Target, a WYL domain-containing protein from Cloacibacterium sp.: MTLQEIQAAIEEHGNNFVQITFLNGSIIRCVLRDAYPAHPNDPRGYTEPYFYVTRIDVDQNPIEKFNCSEVQEIEAI

Starting nanobody (VHH), numbered sequentially rather than by an antibody scheme: QVQLVETGGGLVQAGGSLRLSCAASGNFSKIEAAGWFRQAPGKQRELVAAINSGGNKLYADSVKGRFTISRDNTKGSVYLQMNSLKPEDTAVYYCAALEFHSTRGLSIYWGRGTQVTVSS

Predicted starting complex, target first:
Amino acid sequence: MTLQEIQAAIEEHGNNFVQITFLNGSIIRCVLRDAYPAHPNDPRGYTEPYFYVTRIDVDQNPIEKFNCSEVQEIEAI
Amino acid sequence: QVQLVETGGGLVQAGGSLRLSCAASGNFSKIEAAGWFRQAPGKQRELVAAINSGGNKLYADSVKGRFTISRDNTKGSVYLQMNSLKPEDTAVYYCAALEFHSTRGLSIYWGRGTQVTVSS
């Protein structure tokens, strides 16, 4: 998905639970947080548009970052 | 800080019912999501059910249709109604709560757990 599509999903779903399907076929259940544009010279290596989620299906380290390009679909639960 | 205390665990025959309660002490109004995890001996802790402040609910596939999560924001309590219990539901059940501070900041609160044992 694009940054703009992820931003639209964040606005649509708020703090509601979603399911994300990734291009590799993996699936997570989470709350969408914020999305950010690419930073071409970011020393952290964030050179693609990215976003954060709070995983609700894990018991440790629930804050995760993904590139927007990894996402196939975001669905309401 | 929020402290969580689970009650309602015990021993029950297969096909029976239990109701778990999770009482929060402290400011429950800041809790964006709350729910139940369980851990059977030798297994990883797994999500059972979650509920957000708006009443949006999520269930693990293994409990869907049998378990019902609910939340009382006024009392600061979360409940799990467990029906049609099976031996594979035997686990320690933990209440959990999430307080969001920012995009990358959160607090996770855990209860001590309550044992649920389902005999055949």
């Amino acid at each position: 998905m694009t940054l703009q599509e992820i931003q639209a999903a964040i606005e649509e779903h708020g703090n509601n639970f979603v399911q994300i399907t990734f291009l590799n076929g993996s699936i997570i259940r989470c709350v969408l947080r914020d999305a950010y544009p690419a930073h071409p010279n970011d020393p952290r290596g964030y050179t693609e548009p990215y976003f954060y989620v709070t995983r609700i299906d894990v018991d440790q380290n629930p804050i995760e970052k993904f590139n927007c390009s990894e996402v196939q679909e975001i669905e309401a639960i | 800080q929020v402290q969580l205390v689970e009650t309602g665990g015990g021993l029950v025959q297969a096909g029976g019912s239990l109701r778990l309660s999770c009482a929060a002490s402290g400011n429950f109004s800041k809790i964006e999501a709350a729910g139940w995890f369980r851990q059977a001996p030798g297994k990883q802790r797994e999500l059972v059910a979650a509920i957000n402040s708006g009443g949006n609910k999520l269930y693990a596939d293994s409990v869907k249709g049998r378990f019902t999560i609910s939340r009382d924001n006024t009392k600061g309590s979360v409940y799990l109604q467990m029906n049609s219990l099976k031996p594979e539901d035997t686990a320690v059940y933990y209440c959990a709560a999430l307080e969001f501070h920012s995009t990358r900041g959160l607090s996770i609160y855990w209860g001590r757990g309550t044992q649920v044992t389902v005999s055949s």

All structures and binding effects here are model predictions, and experiments could show otherwise.

## Step 1: Tyr59 and Arg104

The pair p.Tyr59Ile + p.Arg104Lys gives a far poorer predicted binder than the starting design. In CDR2, Tyr59 grazes target Arg29, while isoleucine has no lasting contact. In CDR3, Arg104 rests on target Tyr52, close to the like-charged target Arg44. Lysine keeps the charge but gives up the packing. The salt bridge from binder Arg45 to target Asp59 also goes, as does the packing of binder Thr103 on target Asp34. Either replacement could be responsible, and the starting design remains the running best.

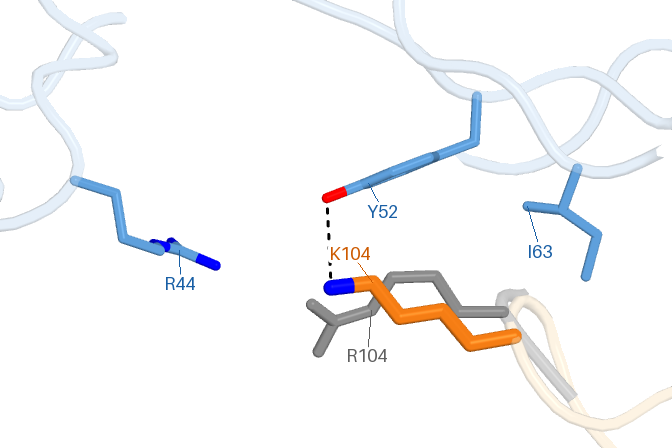
p.Arg104Lys with target Arg44, Tyr52 and Ile63, showing the old side chain in gray, the new in orange and the target in blue. These views use one predicted model apiece and draw its polar contacts as dashes; the discussion ignores those that don't recur across predictions.

## Step 2: Ile108

In CDR3, p.Ile108Arg is predicted to be harmless, with no gain, and is not kept. Isoleucine lies against target Pro62. Arginine instead meets target Asp59 and hydrogen-bonds to the backbone of target Val58, while binder Thr103 loses its packing on target Tyr52. A positive side chain plausibly suits this acidic loop, but the gains and losses seem to cancel.

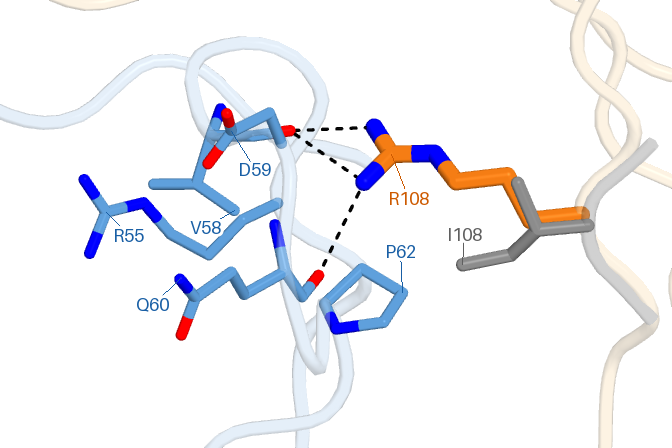
p.Ile108Arg with target Val58, Asp59 and Pro62.

## Step 3: Thr103 and Leu106

With p.Thr103Val + p.Leu106Ala in CDR3, the design matches the running best in silico and is set aside. Valine stays against target Asp34 but lacks the hydroxyl to bond with it, and leaves target Tyr52. The short alanine keeps target Ile63 and loses Pro62. Binder Leu98 picks up target Thr54 and Pro62, perhaps in compensation, while framework residues Phe37 and Arg45 let go of target Asp59.

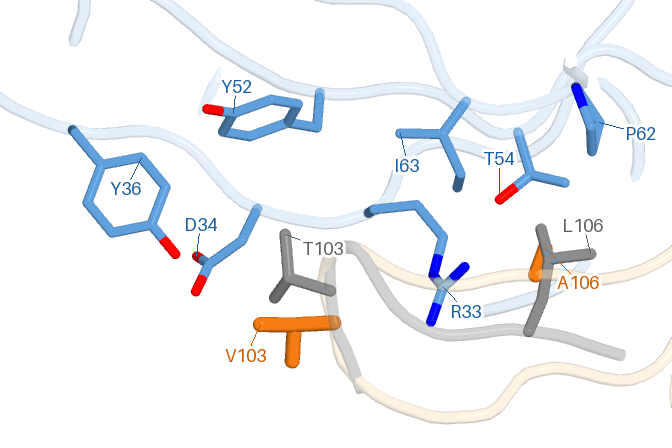
p.Thr103Val + p.Leu106Ala with target Asp34, Tyr52, Pro62 and Ile63.

## Step 4: Phe100 and Leu106

The CDR3 pair p.Phe100Pro + p.Leu106Ser is predicted to be very harmful and is dropped. In the running best, Phe100 covers target Val31, Arg33 and Thr54, and Leu106 covers target Pro62 and Ile63. The variant cannot be placed reliably, so its contacts are unknown. The loss of hydrophobic bulk is a likely cause, and proline may also distort the loop.

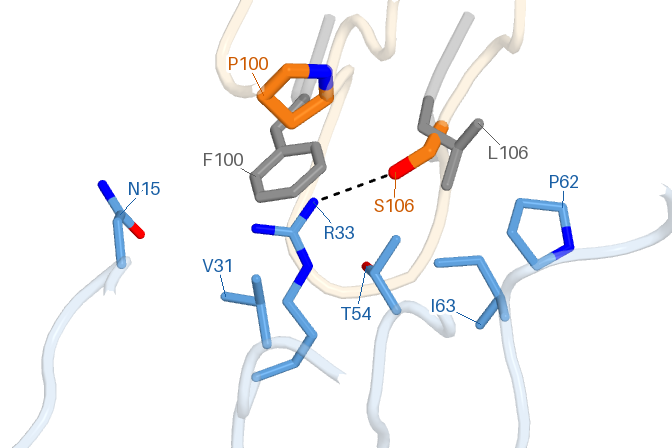
p.Phe100Pro + p.Leu106Ser with target Val31, Arg33, Thr54, Pro62 and Ile63.

## Step 5: Ile51 and Arg104

The variant p.Ile51Val + p.Arg104Thr outperforms the running best in silico. CDR2 position 51 only brushes target Phe17, before and after. Thr104 keeps the packing on target Tyr52 without bringing a positive charge near target Arg44. Relief of repulsion is a reasonable explanation and fits the lysine result in step 1, although neither replacement is tested alone. Both are carried forward.

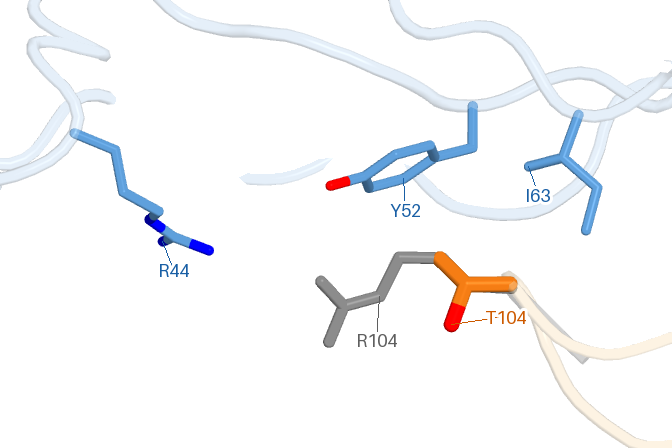
p.Arg104Thr with target Arg44, Tyr52 and Ile63.

## Step 6: Leu58 and Gly105

Adding p.Leu58Ser + p.Gly105Glu makes neither a better nor a poorer predicted binder, so the running best stands. In CDR2, Leu58 touches target Phe17, Arg29, Ile56 and Ile77. Serine keeps Phe17 and Ile77 and hydrogen-bonds to Arg29, while binder Leu47 takes over Ile56, which may make up for the smaller side chain. Binder Lys64 comes near the like-charged target Arg29. CDR3 position 105 still only skims target Ile63.

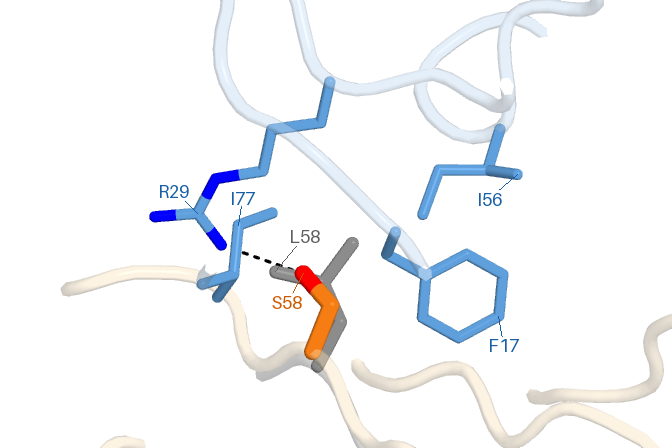
p.Leu58Ser with target Phe17, Arg29, Ile56 and Ile77.

## Step 7: Asn56 and Thr103

In silico, p.Asn56Phe + p.Thr103Tyr underperforms by a wide margin and is discarded. In the running best, CDR2 Asn56 sits against target Asn16 and hydrogen-bonds to the backbone of target Phe17, while Thr103 bonds to target Asp34. No dependable binding arrangement emerges for the variant. Aromatic rings may be too bulky at one or both sites, and a phenylalanine side chain cannot replace the amide's hydrogen bond.

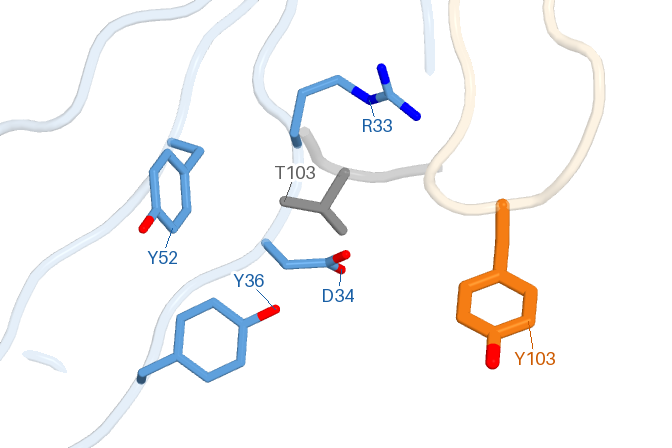
p.Thr103Tyr laid onto the earlier design's pose, with target Asp34, Tyr36 and Tyr52.

## Step 8: Thr103 and Gly105

Together, p.Thr103Val + p.Gly105Asp are predicted to be helpful, and both join the running best. Val103 lies against target Asp34 and Tyr52 without threonine's hydrogen bond. Asp105, like glycine, hardly reaches target Ile63, and binder Arg45 loses its salt bridge to target Asp59. These contacts do not explain the gain. Aspartate might make CDR3 less flexible, but its effect cannot be separated from valine's.

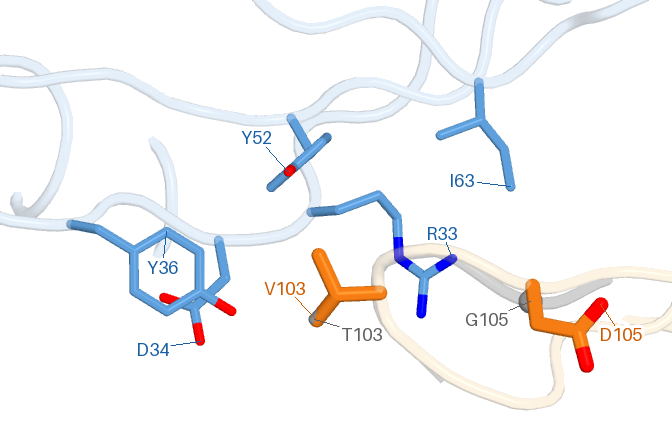
p.Thr103Val + p.Gly105Asp with target Asp34, Tyr52 and Ile63.

## Step 9: Ala33

The single CDR1 replacement p.Ala33Val yields a better predicted binder, which becomes the running best. Both alanine and valine sit against target Phe17, and no new partner appears. Valine's branched, nonpolar side chain probably fills the space beside the aromatic ring more completely.

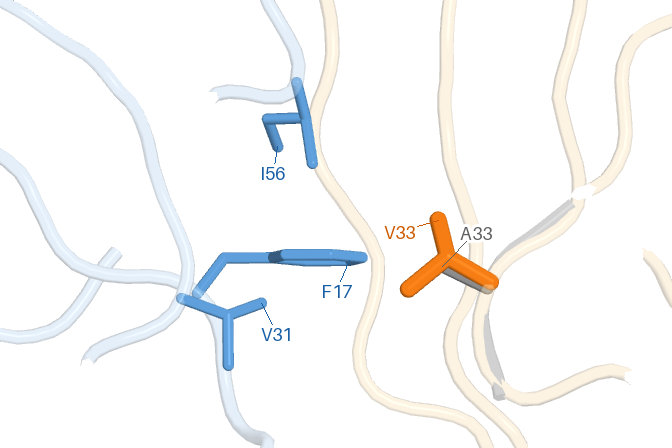
p.Ala33Val with target Phe17, Val31 and Ile56.

## Step 10: Phe100 and Ser102

In CDR3, p.Phe100Leu + p.Ser102Pro is predicted to be harmful and is not kept. Phe100 now spans target Arg33 and Thr54, whereas leucine reaches only Arg33. Proline, which has no backbone NH, loses the backbone hydrogen bond that Ser102 makes to target Arg33. The backbones of binder His101 and Val103 bond to that arginine instead, but Val103 leaves target Tyr52 and binder Leu106 leaves target Thr54. The loop appears to settle into a looser fit on the target's strands.

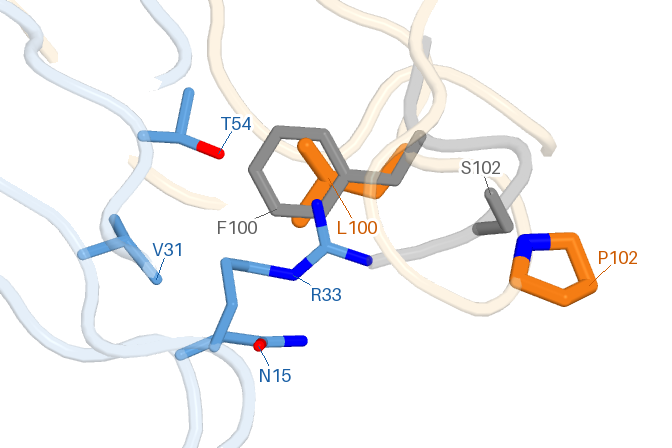
p.Phe100Leu + p.Ser102Pro with target Val31, Arg33 and Thr54.

## Step 11: Val33 and Ser102

The design carrying p.Val33Pro + p.Ser102Asp underperforms in silico, leaving the running best unchanged. Pro33 still meets target Phe17, but Asp102 loses the backbone bond to target Arg33 and forms no salt bridge in its place. Binder Glu32 also loses a hydrogen bond to target Asn15, and binder Phe100 comes away from target Thr54. Proline may bend CDR1 unfavorably, though aspartate could contribute too.

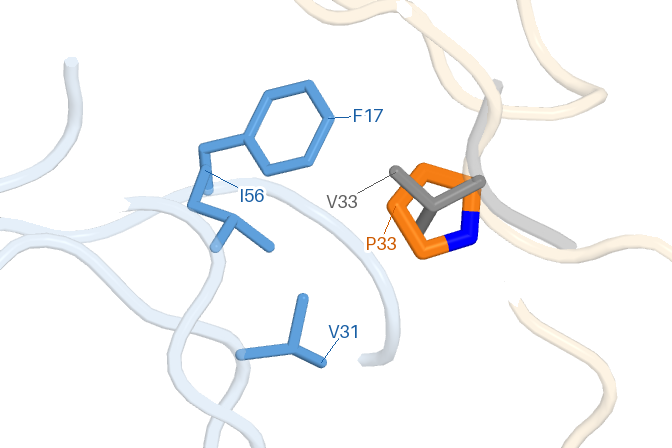
p.Val33Pro with target Phe17, Val31 and Ile56.

## Step 12: Leu98

On its own, p.Leu98Phe comes out about level with the running best in silico and is not adopted. This CDR3 leucine makes only glancing contact with target Thr54 and Ile56, while the larger ring settles against Ile56. Binder Phe100 gains target Val31, but binder Leu106 loses target Thr54. The extra bulk seems to redistribute packing without improving it.

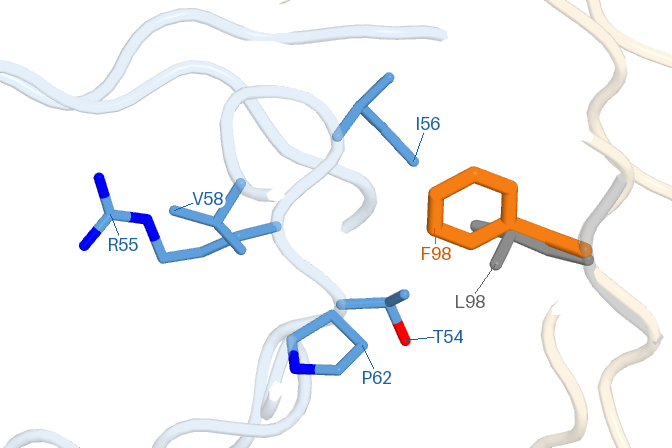
p.Leu98Phe with target Thr54, Ile56 and Pro62.

## Step 13: Ser102

The replacement p.Ser102Ala is predicted to be harmless but brings no advantage, so serine stays. The backbone hydrogen bond to target Arg33 fades to a faint contact, and binder Phe100 gains target Val31. That bond therefore looks dispensable, and its loss alone is unlikely to explain steps 10 and 11.

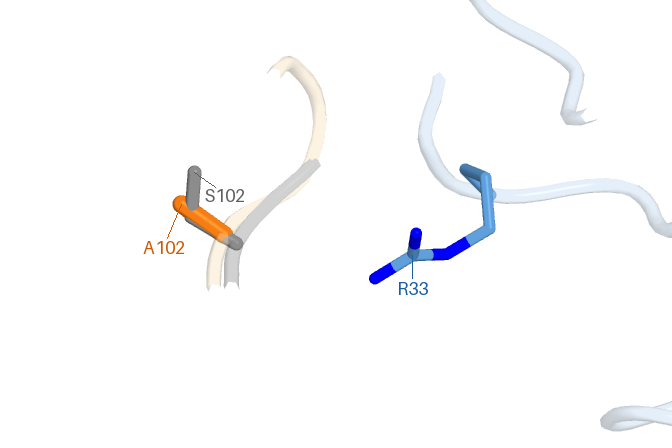
p.Ser102Ala with target Arg33.

## Step 14: Asn52 and Asn56

With p.Asn52Met + p.Asn56Val in CDR2, the nanobody is a much poorer predicted binder, and the pair is rejected. Asn52 hydrogen-bonds to target Asn16 and the backbone of target Asn15, and Asn56 to the backbone of target Phe17. Methionine touches all of these plus target Val31, and valine touches Phe17, but the hydrogen bonds vanish. Binder Glu32 trades target Asn15 for a salt bridge with target Arg33, and binder Phe100 loses target Thr54. Covering polar groups without offering them partners is probably costly.

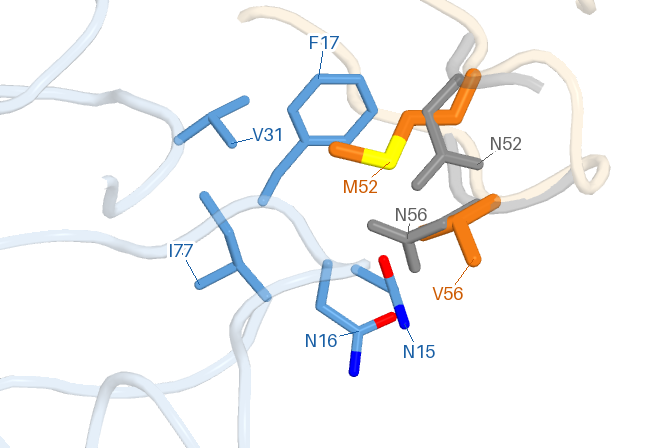
p.Asn52Met + p.Asn56Val with target Asn15, Asn16, Phe17 and Val31.

## Step 15: Val51 and Asn52

The combination p.Val51Met + p.Asn52Gln is predicted to be strongly harmful and is dropped. Position 51 remains at the fringe of target Phe17. Gln52 bonds to the backbones of target Asn15 and Phe17 but no longer to target Asn16, which bonds to binder Asn56 instead. Binder Glu32 loses target Asn15. Glutamine's extra methylene may force a less favorable network, although methionine could also disturb CDR2.

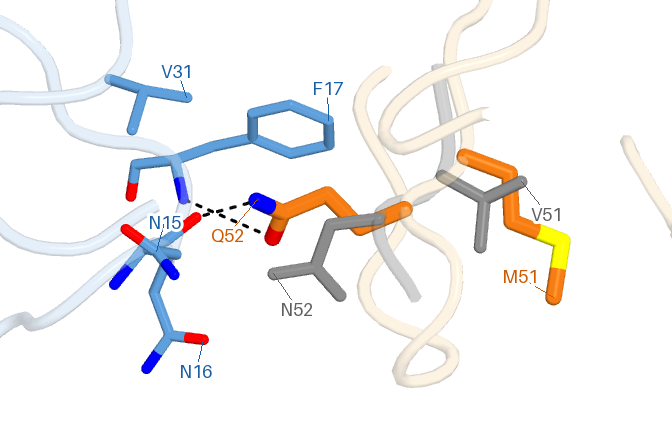
p.Val51Met + p.Asn52Gln with target Asn15, Asn16 and Phe17.

## Step 16: Ala50 and Asn52

Against the running best, p.Ala50Tyr + p.Asn52Arg underperforms severely in silico, and neither replacement is kept. Both original CDR2 residues fit against target Phe17, with Asn52 also bonding to the surrounding loop. The variant's position on the target is too uncertain to read contacts from. These much larger side chains plausibly crowd Phe17 and break the polar network.

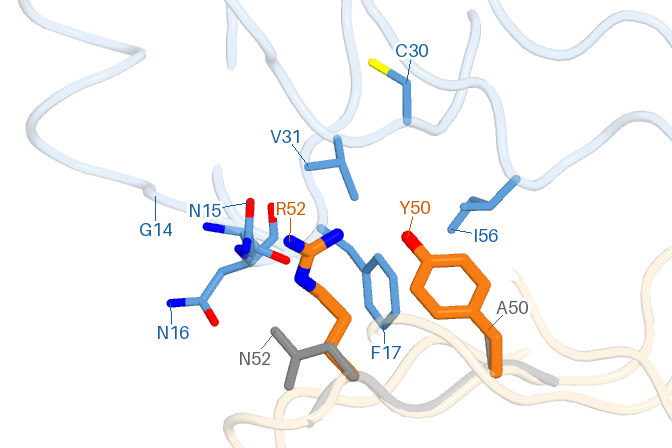
p.Ala50Tyr + p.Asn52Arg laid onto the earlier design's pose, with target Asn15, Asn16 and Phe17.

## The resulting design

The best design overall comes from step 9. It carries p.Ala33Val + p.Ile51Val + p.Thr103Val + p.Arg104Thr + p.Gly105Asp and is a far better predicted binder than the start, with a confidently modelled interface.

Final sequence: QVQLVETGGGLVQAGGSLRLSCAASGNFSKIEVAGWFRQAPGKQRELVAAVNSGGNKLYADSVKGRFTISRDNTKGSVYLQMNSLKPEDTAVYYCAALEFHSVTDLSIYWGRGTQVTVSS

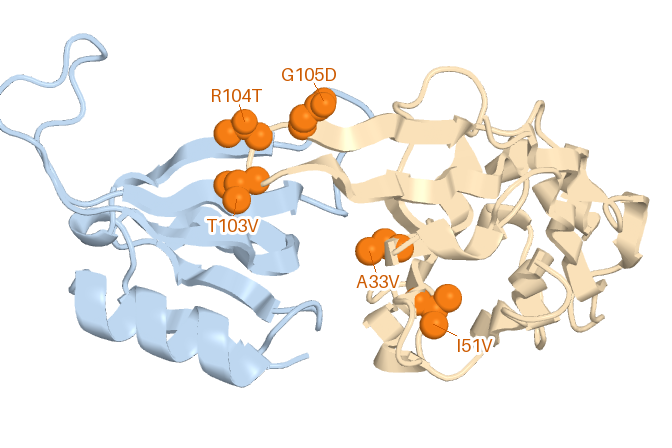
The whole final complex, with the target pale blue, the binder pale orange and side chains that differ from the start as orange spheres.

## What the target wants

Around target Asn15, Asn16 and Phe17, the predictions favor compact nonpolar side chains beside short hydrogen-bonding amides: binder Val33 and Ala50 with Asn52 and Asn56. Val33 is the only gain traced to a single replacement. Every variant that changes either asparagine fares far worse, though always as part of a pair, so longer or nonpolar residues look risky there.

In CDR3, the predictions favor an aromatic Phe100 over target Arg33 and Thr54, and small, uncharged Val103 and Thr104 on target Tyr52, accompanied by Asp105. Binder Leu106 adds hydrophobic cover at target Pro62 and Ile63. Binder positions 58, 98 and 108 accept the alternatives tried, and 102 accepts alanine.

Framework residues Phe37, Arg45, Leu47 and Trp110 meet the target loop from Asp57 to Asp59, and binder Asp61 forms a salt bridge with target Arg29, but none is tested by replacement.

The paired replacements also suggest avoiding a positive charge at binder position 104, near target Arg44, large rings at binder positions 50, 56 and 103, and proline at 33, 100 and 102.